Changing a nanobody's grip on a KTSC domain-containing protein

The target is a KTSC domain-containing protein from Rhizobiaceae, possibly one domain of a longer chain.

Target sequence: MSTLDDGRVDGKYPLTYRNFGAIFIALRGVSMRLRIAFVFAVLAVSPVSAEELCPKYGKCVPADQFACQEVDRSSVVTRVCYNEAKAYMIIRLKKTDYHYCDVDPATVSDLLTSQSIGRFYNKHIKGSATNGRFDCRTHPVPTF

Starting nanobody, numbered sequentially along the chain shown: EVQLVESGGGLVQAGGSLRLSCVASGITLGKNPVAWYRQPPGNERDWVATIITSMTFYADSVKGRFTVSRDNAKNTLYLQMNSLEPEDTATYYCWDVNRDIWGQGTLVTVSS

Predicted complex (target, then binder):
Amino acid sequence: MSTLDDGRVDGKYPLTYRNFGAIFIALRGVSMRLRIAFVFAVLAVSPVSAEELCPKYGKCVPADQFACQEVDRSSVVTRVCYNEAKAYMIIRLKKTDYHYCDVDPATVSDLLTSQSIGRFYNKHIKGSATNGRFDCRTHPVPTF
Amino acid sequence: EVQLVESGGGLVQAGGSLRLSCVASGITLGKNPVAWYRQPPGNERDWVATIITSMTFYADSVKGRFTVSRDNAKNTLYLQMNSLEPEDTATYYCWDVNRDIWGQGTLVTVSS
């Protein structure tokens, strides 16, 4: 019996972590029996996470350079990440990230506000439907 | 019942500023896409701006002058309009995209 098929729990975007560890909040109730070990473990642990977006056909890029929108109303398009200054979009289709270049902000807004996000992608973004209009092979790929 | 109510329109001189509000009742705006449109007198409704969670998008004609924002605690969408021009004269509407619900509109008149 499958009990865990809701990808939305795992689709939540974590906050970008560029700063030092915010391990935690309060150690109230830590007994004297563990103080020495806890002090060393706490001081030795610094949660540093450099989350990256790794499109299938491109280099990994720092996620904190993108605004990302989790998509709950499409079973195919599950996340859209966009850097407006560089006109660079990374779309997650199911479990795989794909990149698109020279994407204007109006197109990204239209995608995210369309009645069917999946149909919009297939018709207006996908390379075979647009004669490669946003294909990163024929556009400069941004560096970060 | 579900309503979006715009307010904050009025008469302003060119170069001035206004802040429009769109208050939702009966629904939570939350992370859902919400947009501002405007209808100049005698013309079709034009897209102005969209906010989706933390993403914001602007029409070229308003980029750099208008700022859309959201206050989830007040269930309210804002449009800050600066450096207003006579061409910005229109009735402004907010739109809950997923529910296809429009507000009644608020009139902005920019005089020269």
């Amino acid at each position: 019996m499958s009990t865990l098929d809701d990808g939305r729990v795992d689709g939540k975007y974590p906050l970008t972590y560029r700063n030092f560890g915010a391990i935690f909040i309060a150690l109230r109730g830590v007994s004297m029996r563990l103080r020495i070990a806890f002090v060393f473990a706490v001081l030795a642990v610094s949660p540093v996470s450099a989350e990256e977006l790794c499109p299938k056909y491109g280099k990994c890029v720092p996620a904190d350079q993108f605004a990302c929108q989790e998509v709950d109303r499409s079973s195919v398009v599950t996340r859209v990440c966009y850097n407006e200054a560089k006109a660079y979009m990374i779309i997650r289709l199911k479990k795989t990230d794909y990149h698109y270049c020279d994407v204007d902000p109006a197109t990204v807004s239209d995608l995210l506000t369309s009645q069917s996000i999946g149909r919009f992608y297939n018709k207006h973004i996908k390379g075979s439907a647009t004669n490669g209009r946003f294909d990163c092979r024929t556009h400069p790929v941004p560096t970060f | 019942e579900v309503q979006l109510v715009e307010s904050g329109g009025g008469l302003v001189q060119a170069g001035g500023s206004l802040r429009l509000s769109c208050v939702a009742s009966g629904i939570t705006l939350g992370k859902n896409p919400v947009a501002w449109y405007r209808q100049p007198p005698g013309n079709e409704r034009d897209w102005v701006a969209t906010i989706i969670t933390s993403m914001t998008f602007y029409a070229d004609s308003v980029k750099g002058r208008f700022t859309v924002s959201r206050d989830n605690a007040k269930n309210t969408l804002y449009l800050q309009m600066n450096s207003l021009e006579p061409e910005d004269t229109a009735t402004y509407y907010c739109w809950d995209v997923n529910r296809d619900i429009w507000g009644q509109g608020t009139l902005v008149t920019v005089s020269s």

All structures here are computed, and every change in binding is a model's score of a predicted interface, not a laboratory measurement.

The first mutant, P33I+M55I, underperforms the starting design in silico, so that design stays the baseline. In the baseline, P33 in CDR1 only grazes the target's L112 and T113, while M55 in CDR2 lies against A67, C68 and Q69 on a strand. The model settles on no reliable placement for the mutant, so its new contacts can't be read. Both replacements are hydrophobic, so lost greasiness is an unlikely cause; the changed side-chain shapes may matter, but the pair can't be separated.

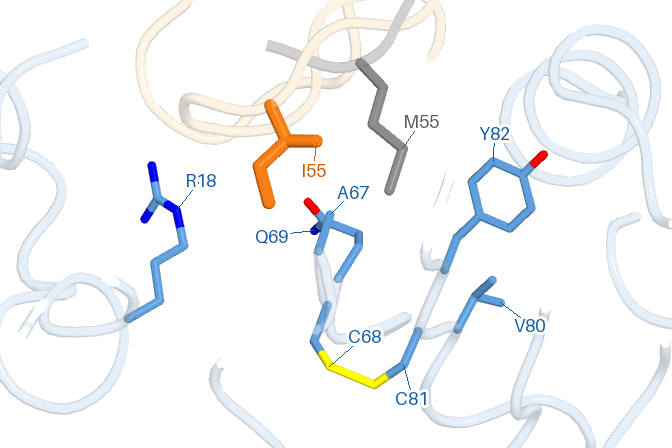
Close-up of M55I near the target's A67, C68, Q69 and Y82, with the old side chain gray, the new one orange and the target's residues blue. Here and below, any dashes link polar atoms that lie close in one sampled model; a bond that most other predictions lack is treated as absent in the text.

S54G+M55I is predicted to be harmful, and the baseline is kept. S54, also in CDR2, has no lasting contact with the target, whereas M55 covers A67, C68 and Q69. Glycine removes a small polar side chain and makes the backbone more flexible, which may loosen the loop. That is only a possibility, because M55I comes along with it and the mutant's pose is again too uncertain to read.

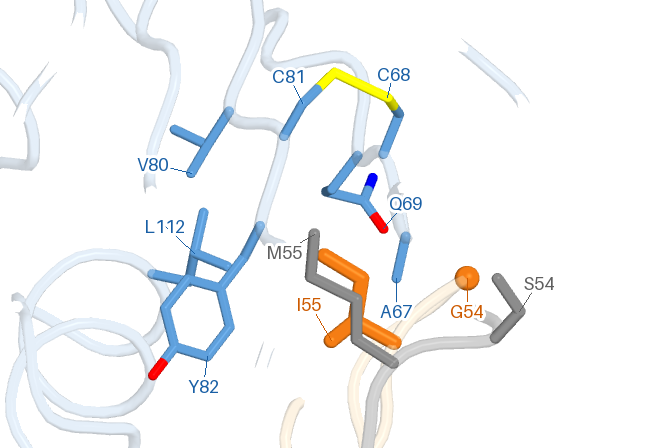
Close-up of M55I and S54G, with the target's A67, C68, Q69, Y82 and L112 drawn.

With K31T+I52K+F57I+N98L, the modelled interaction gets weaker, and the baseline does not move. K31 in CDR1 just brushes Q69. In CDR2, I52 sits on Q69 and L112, and F57 covers Y82, P105, V108, S109 and L112. N98 in CDR3 hydrogen-bonds to R73. I52K probably costs something by placing a charge where a greasy side chain had been, and leucine at 98 cannot replace the hydrogen bond to R73. How much each of the four contributes is unknown, and no dependable pose shows where they end up.

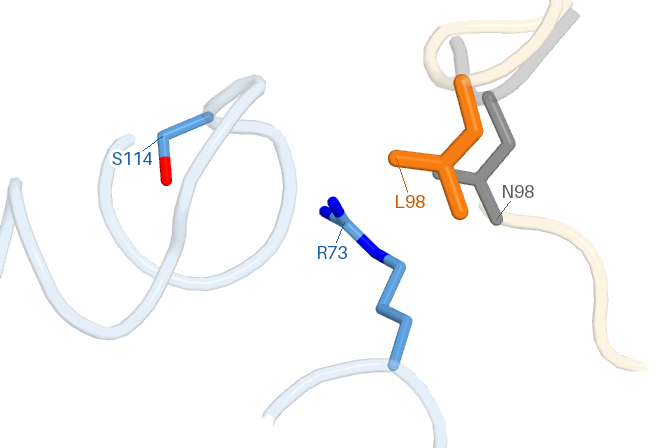
Close-up of N98L laid onto the earlier design's pose, with the target's R73 and S114 drawn.

F57S is a change on its own, and it is expected to hurt; F57 remains in the baseline. This CDR2 phenylalanine spreads over the target's Y82, P105, V108, S109 and L112, a largely hydrophobic patch. Serine is small and polar, so it likely gives up most of that greasy contact. The model has no trustworthy pose for the mutant, so the loss is inferred, not seen.

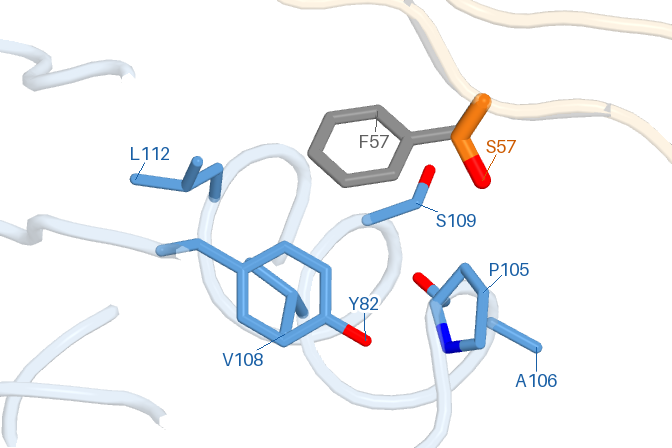
Close-up of F57S laid onto the earlier design's pose, with the target's Y82, P105, V108, S109 and L112 drawn.

T50R+I52V+T56I+F57R underperforms the baseline, which is carried on unchanged. All four positions are in CDR2: T50 hydrogen-bonds to S109, I52 rests on Q69 and L112, T56 scarcely reaches E84, and F57 covers the patch around V108 and L112. Two new arginines bring positive charge to this region, and the one at 57 would probably be poorly suited to its hydrophobic neighbours. I52V and T56I are milder swaps, but the blame can't be divided, and the new pose is unclear.

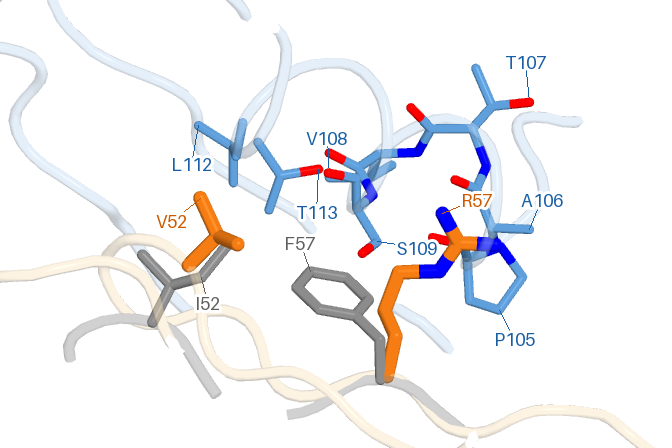
Close-up of F57R and I52V laid onto the earlier design's pose, with the target's P105, V108, S109, L112 and T113 drawn.

M55I+R99S is predicted to be harmful in this background, leaving the baseline as it was. M55 has its usual place over A67, C68 and Q69, while R99 in CDR3 makes no steady contact with the target. Serine at 99 removes a positive charge, but with nothing nearby to lose, the contacts do not explain the drop. Nor can the pose help, since the model is unsure of it.

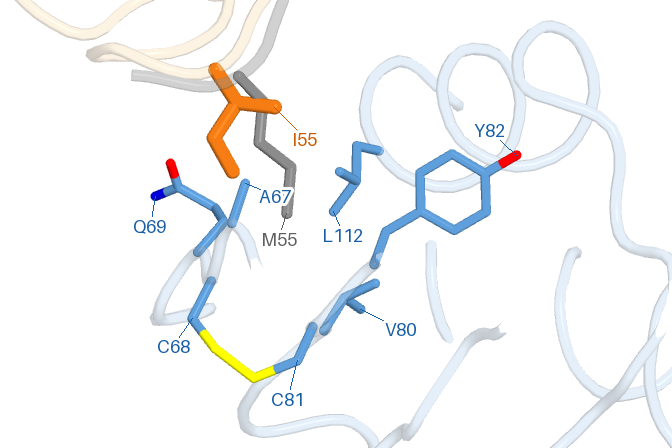
Close-up of M55I, with the target's A67, C68, Q69, Y82 and L112 drawn.

The modelled interaction gets weaker with I52Y+T56Q+F57S+N98F, and none of these changes is kept. I52 starts out against Q69 and L112, T56 near E84, F57 over the Y82 and V108 patch, and N98 hydrogen-bonded to R73. F57S again swaps a large greasy side chain for a small polar one, a likely cost given how it fares alone. The other three may add to the loss, but without a reliable pose their shares stay unknown.

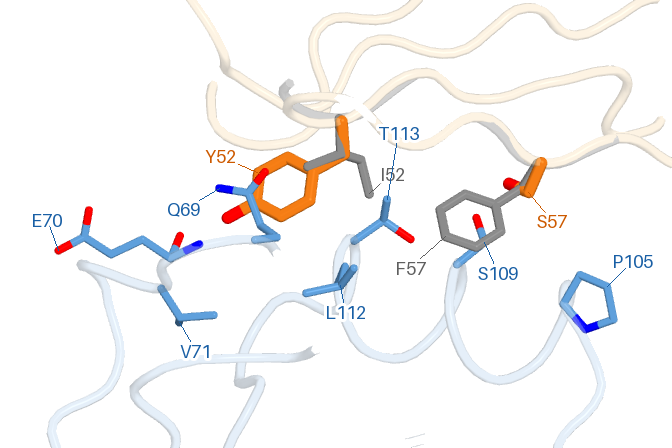
Close-up of I52Y and F57S laid onto the earlier design's pose, with the target's Q69, P105, S109, L112 and T113 drawn.

F57Y, another single change, also does worse than the baseline in silico, so phenylalanine stays. Tyrosine keeps the aromatic ring and adds a hydroxyl. At a position surrounded by Y82, P105, V108, S109 and L112, that extra polar group is probably unwelcome among mostly greasy neighbours. The mutant's own contacts are not resolved well enough to check this.

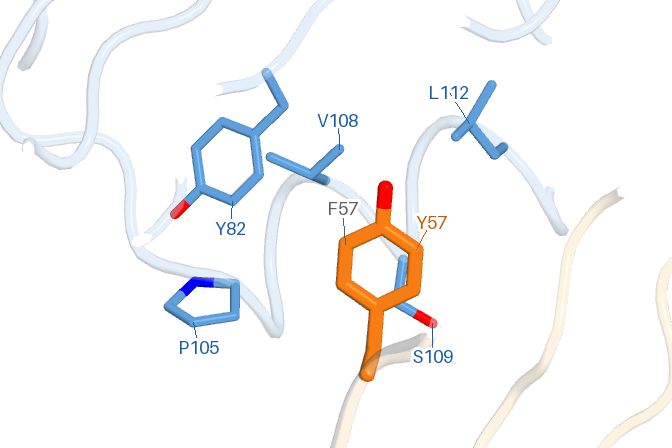
Close-up of F57Y laid onto the earlier design's pose, with the target's Y82, P105, V108, S109 and L112 drawn.

M55I by itself is expected to hurt, and M55 is retained. The side chain starts out on A67, C68 and Q69. Isoleucine is also hydrophobic, but it is branched and less flexible than methionine, so it may adapt less well to the strand here. With no firm pose for the mutant, that remains a guess, but this result does isolate the change: in this background, it is unfavourable without any partner.

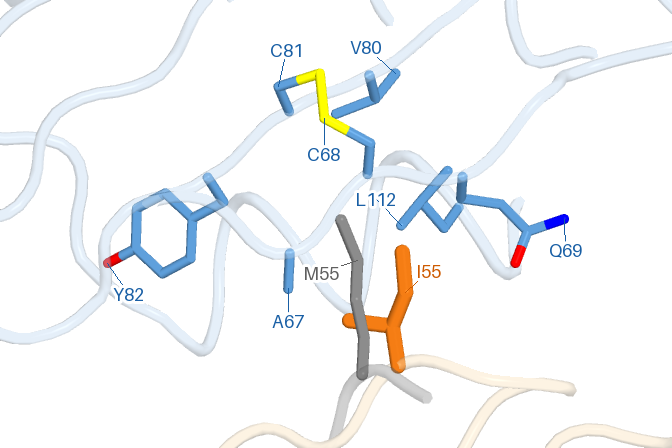
Close-up of M55I alone, with the target's A67, C68, Q69, Y82 and L112 drawn.

V34L+S54G+T56I+F57L outperforms the baseline by a large margin in silico, and all four changes are carried forward into a new baseline. L34 in CDR1 touches nothing on the target, as V34 did, and I56 still only skims E84. G54 gains a hydrogen bond from its backbone to Q69, and L57 keeps Y82, V108 and S109 while giving up P105 and L112. W47, in the framework, picks up P105. There are losses too: T53 no longer hydrogen-bonds to Q69, nor N98 to R73. Leucine probably works at 57 because it stays hydrophobic, but the gain belongs to the set, not to any one member.

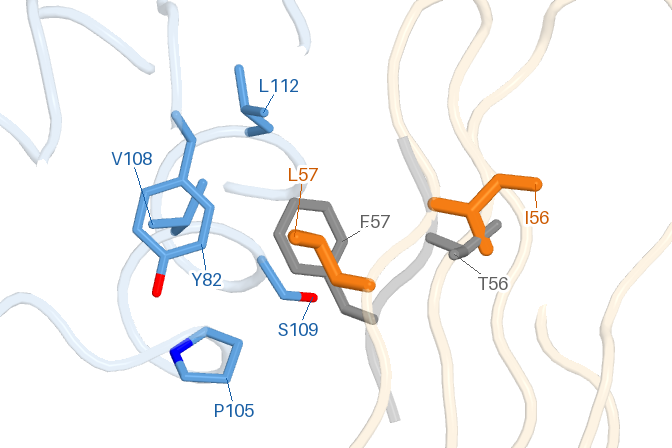
Close-up of F57L and T56I, with the target's Y82, P105, V108, S109 and L112 drawn.

Y58L+V97I is predicted to be strongly harmful, so the new baseline stands. Y58 in CDR2 lightly touches E84 and P105, and L58 does the same; V97 in CDR3 sits on T113, and so does I97. The whole pose shifts, however. With the local contacts this similar, they do not explain the size of the drop, and the two changes can't be told apart.

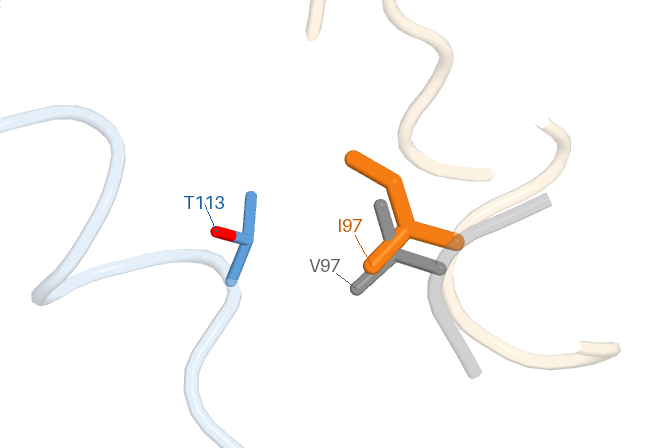
Close-up of V97I, with the target's T113 drawn.

M55I+R99S, now on the new baseline, is expected to help, and both changes are kept. In this background M55 lies on A67, Y82 and L112; I55 holds A67 and takes up C68 and Q69 instead. Position 99 has no steady target contact before or after. The compact greasy side chain may suit the strand better now that the surrounding loop has changed, although R99S could share the credit. The same pair did worse in the original background, so its effect depends on its neighbours.

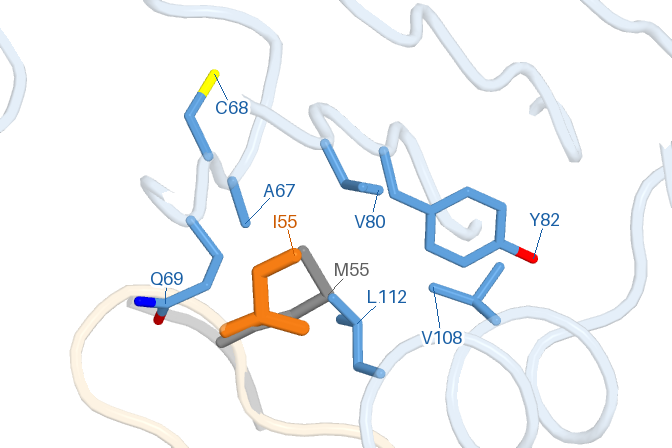
Close-up of M55I, with the target's A67, C68, Q69, Y82 and L112 drawn.

G30K is predicted to be harmless: the mutant scores about level with the baseline, and the change is not adopted. Neither G30 nor K30, in CDR1, has a steady partner on the target. A long, positively charged side chain that finds nothing to pair with would be expected to make little difference, which fits.

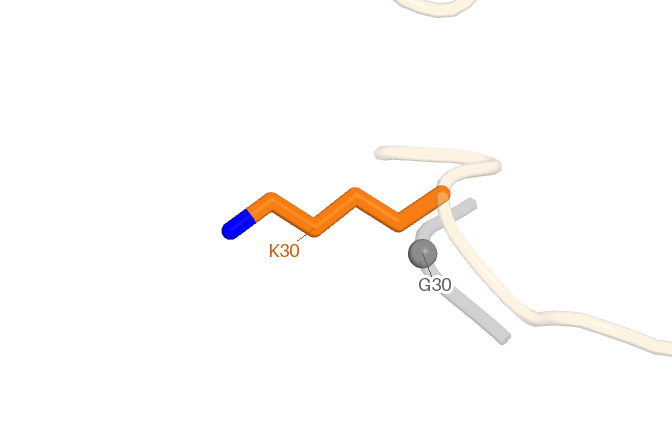
Close-up of G30K, where no target residue is close enough to be drawn.

For I55R+N98G, the modelled interaction gets much weaker, and the baseline keeps I55 and N98. I55 rests on A67, C68 and Q69, while N98 has had no lasting contact since its bond to R73 disappeared. Arginine would put a charge where a greasy side chain sits, a likely source of trouble. N98G may contribute by making CDR3 more flexible, and the mutant's pose is too uncertain to decide.

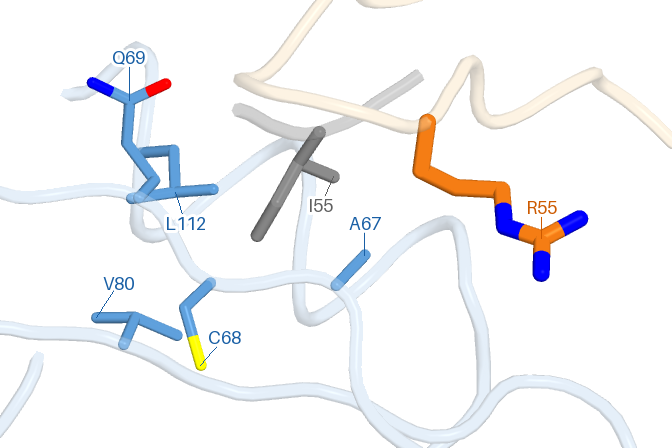
Close-up of I55R, with the target's A67, C68, Q69, V80 and L112 drawn.

N98D makes practically no difference in the model, and the baseline keeps its asparagine. An acidic side chain might be hoped to pair with the positively charged R73, but D98 shows no steady contact with the target, just like N98. Opposite charge probably brings little when the two residues do not settle together.

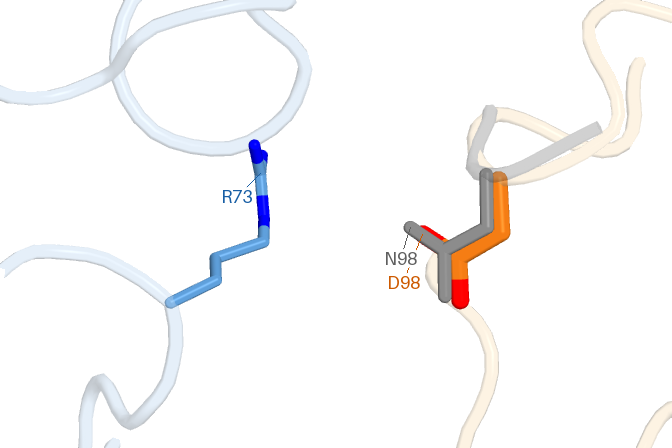
Close-up of N98D, with the target's R73 drawn.

I52G outperforms the baseline in silico, and this single change becomes part of it. I52 sits on Q69 and L112; G52 barely meets Q69. In exchange, P33 now rests on both Q69 and L112, and T50 adds contact with S109 to its interface. W95 and V97 in CDR3 let go of T113. Removing the side chain probably makes room for P33 to take over the same two target residues, so a lost contact at one position is apparently repaid by its neighbours.

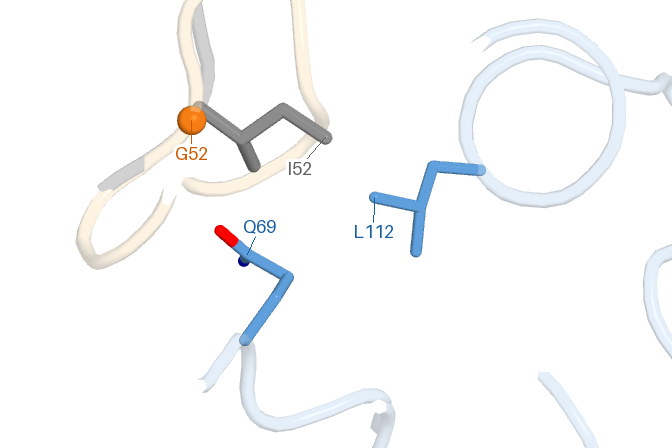
Close-up of I52G, with the target's Q69 and L112 drawn.

P33Q+V97T underperforms in silico, and the baseline remains in place. Q33 hydrogen-bonds to Q69 and still touches L112, while T97 moves from R73 and Q115 to T113. I55 gains a backbone hydrogen bond to Q69 and contact with V80, and W95 returns to T113, yet T50 loses its packing on S109 and T53 its hydrogen bond to Q69. Glutamine is more polar than proline and perhaps less at ease beside L112. The two changes remain tangled, and new hydrogen bonds alone evidently do not secure a better prediction.

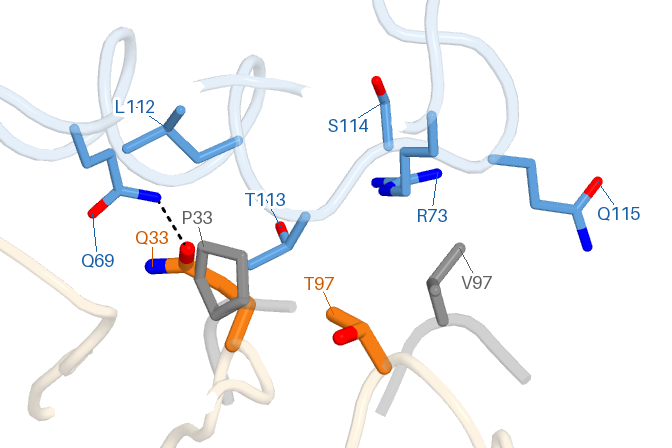
Close-up of P33Q and V97T, with the target's Q69, R73, L112, T113 and Q115 drawn.

T53Y is predicted to be strongly harmful, and T53 stays. In the baseline this CDR2 threonine hydrogen-bonds to Q69 through both its backbone and its side chain. Y53 keeps the backbone bond and lays its ring on Q69, but the side-chain bond is gone, and P33 loses its own contact with Q69. I55 reaches V80 and W95 reaches T113, without making up the difference. Tyrosine is much bulkier, and probably crowds the place that T53 and P33 share around Q69.

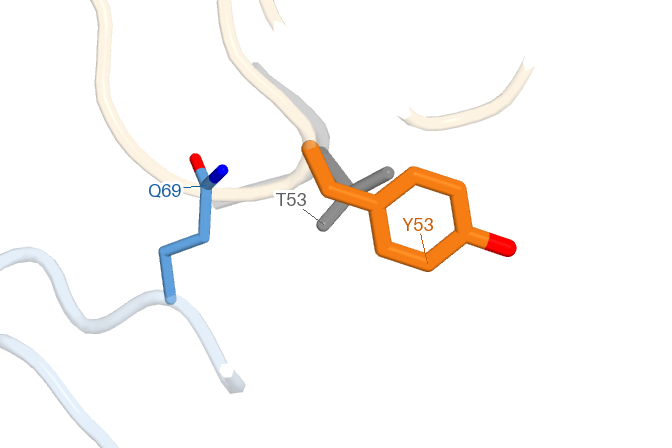
Close-up of T53Y, with the target's Q69 drawn.

The overall best is therefore the baseline reached with I52G, which also carries V34L, S54G, T56I, F57L, M55I and R99S. Its predicted interface is confident, and its modelled interaction is far stronger than the starting design's.

Final nanobody: EVQLVESGGGLVQAGGSLRLSCVASGITLGKNPLAWYRQPPGNERDWVATIGTGIILYADSVKGRFTVSRDNAKNTLYLQMNSLEPEDTATYYCWDVNSDIWGQGTLVTVSS

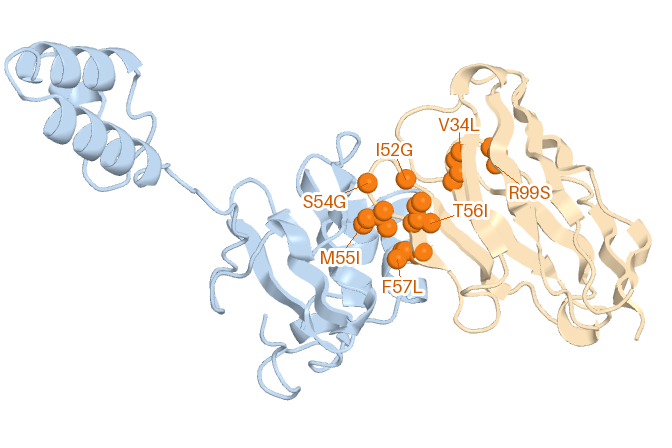
The whole final complex, with the target pale blue, the binder pale orange and the side chains that differ from the start shown as orange spheres.

What this target wants, as far as the predictions favor anything, is a CDR2 that fits closely between a strand and a helix. Position 57 needs a greasy side chain for Y82, P105, V108 and S109. Leucine serves there within a successful set, while serine and tyrosine each do worse alone in the original background. Position 55 also calls for a hydrophobic residue against A67, C68 and Q69, but the choice between methionine and isoleucine depends on the background, and arginine fares badly in company with N98G. Position 53 favors a small side chain that can hydrogen-bond to Q69, not a bulky aromatic one. Position 52 favors glycine in the evolved background, leaving Q69 and L112 to P33. Larger residues there were tried only in groups and only in the original background, so they are less clearly judged.

Around this core, T50 hydrogen-bonds to S109, W47 covers P105 and A106, and K63 forms a salt bridge with E84. K63 and W47 were never varied, so their importance is inferred from contacts alone. P33 and V97 look worth keeping, though their replacements were tested only alongside other changes. Positions 30 and 98 tolerate a lysine and an aspartate respectively, with no predicted gain. The main things to avoid are charge or small polar groups on the greasy patch, bulk beside Q69, and the assumption that a change judged in one background will behave the same way in another.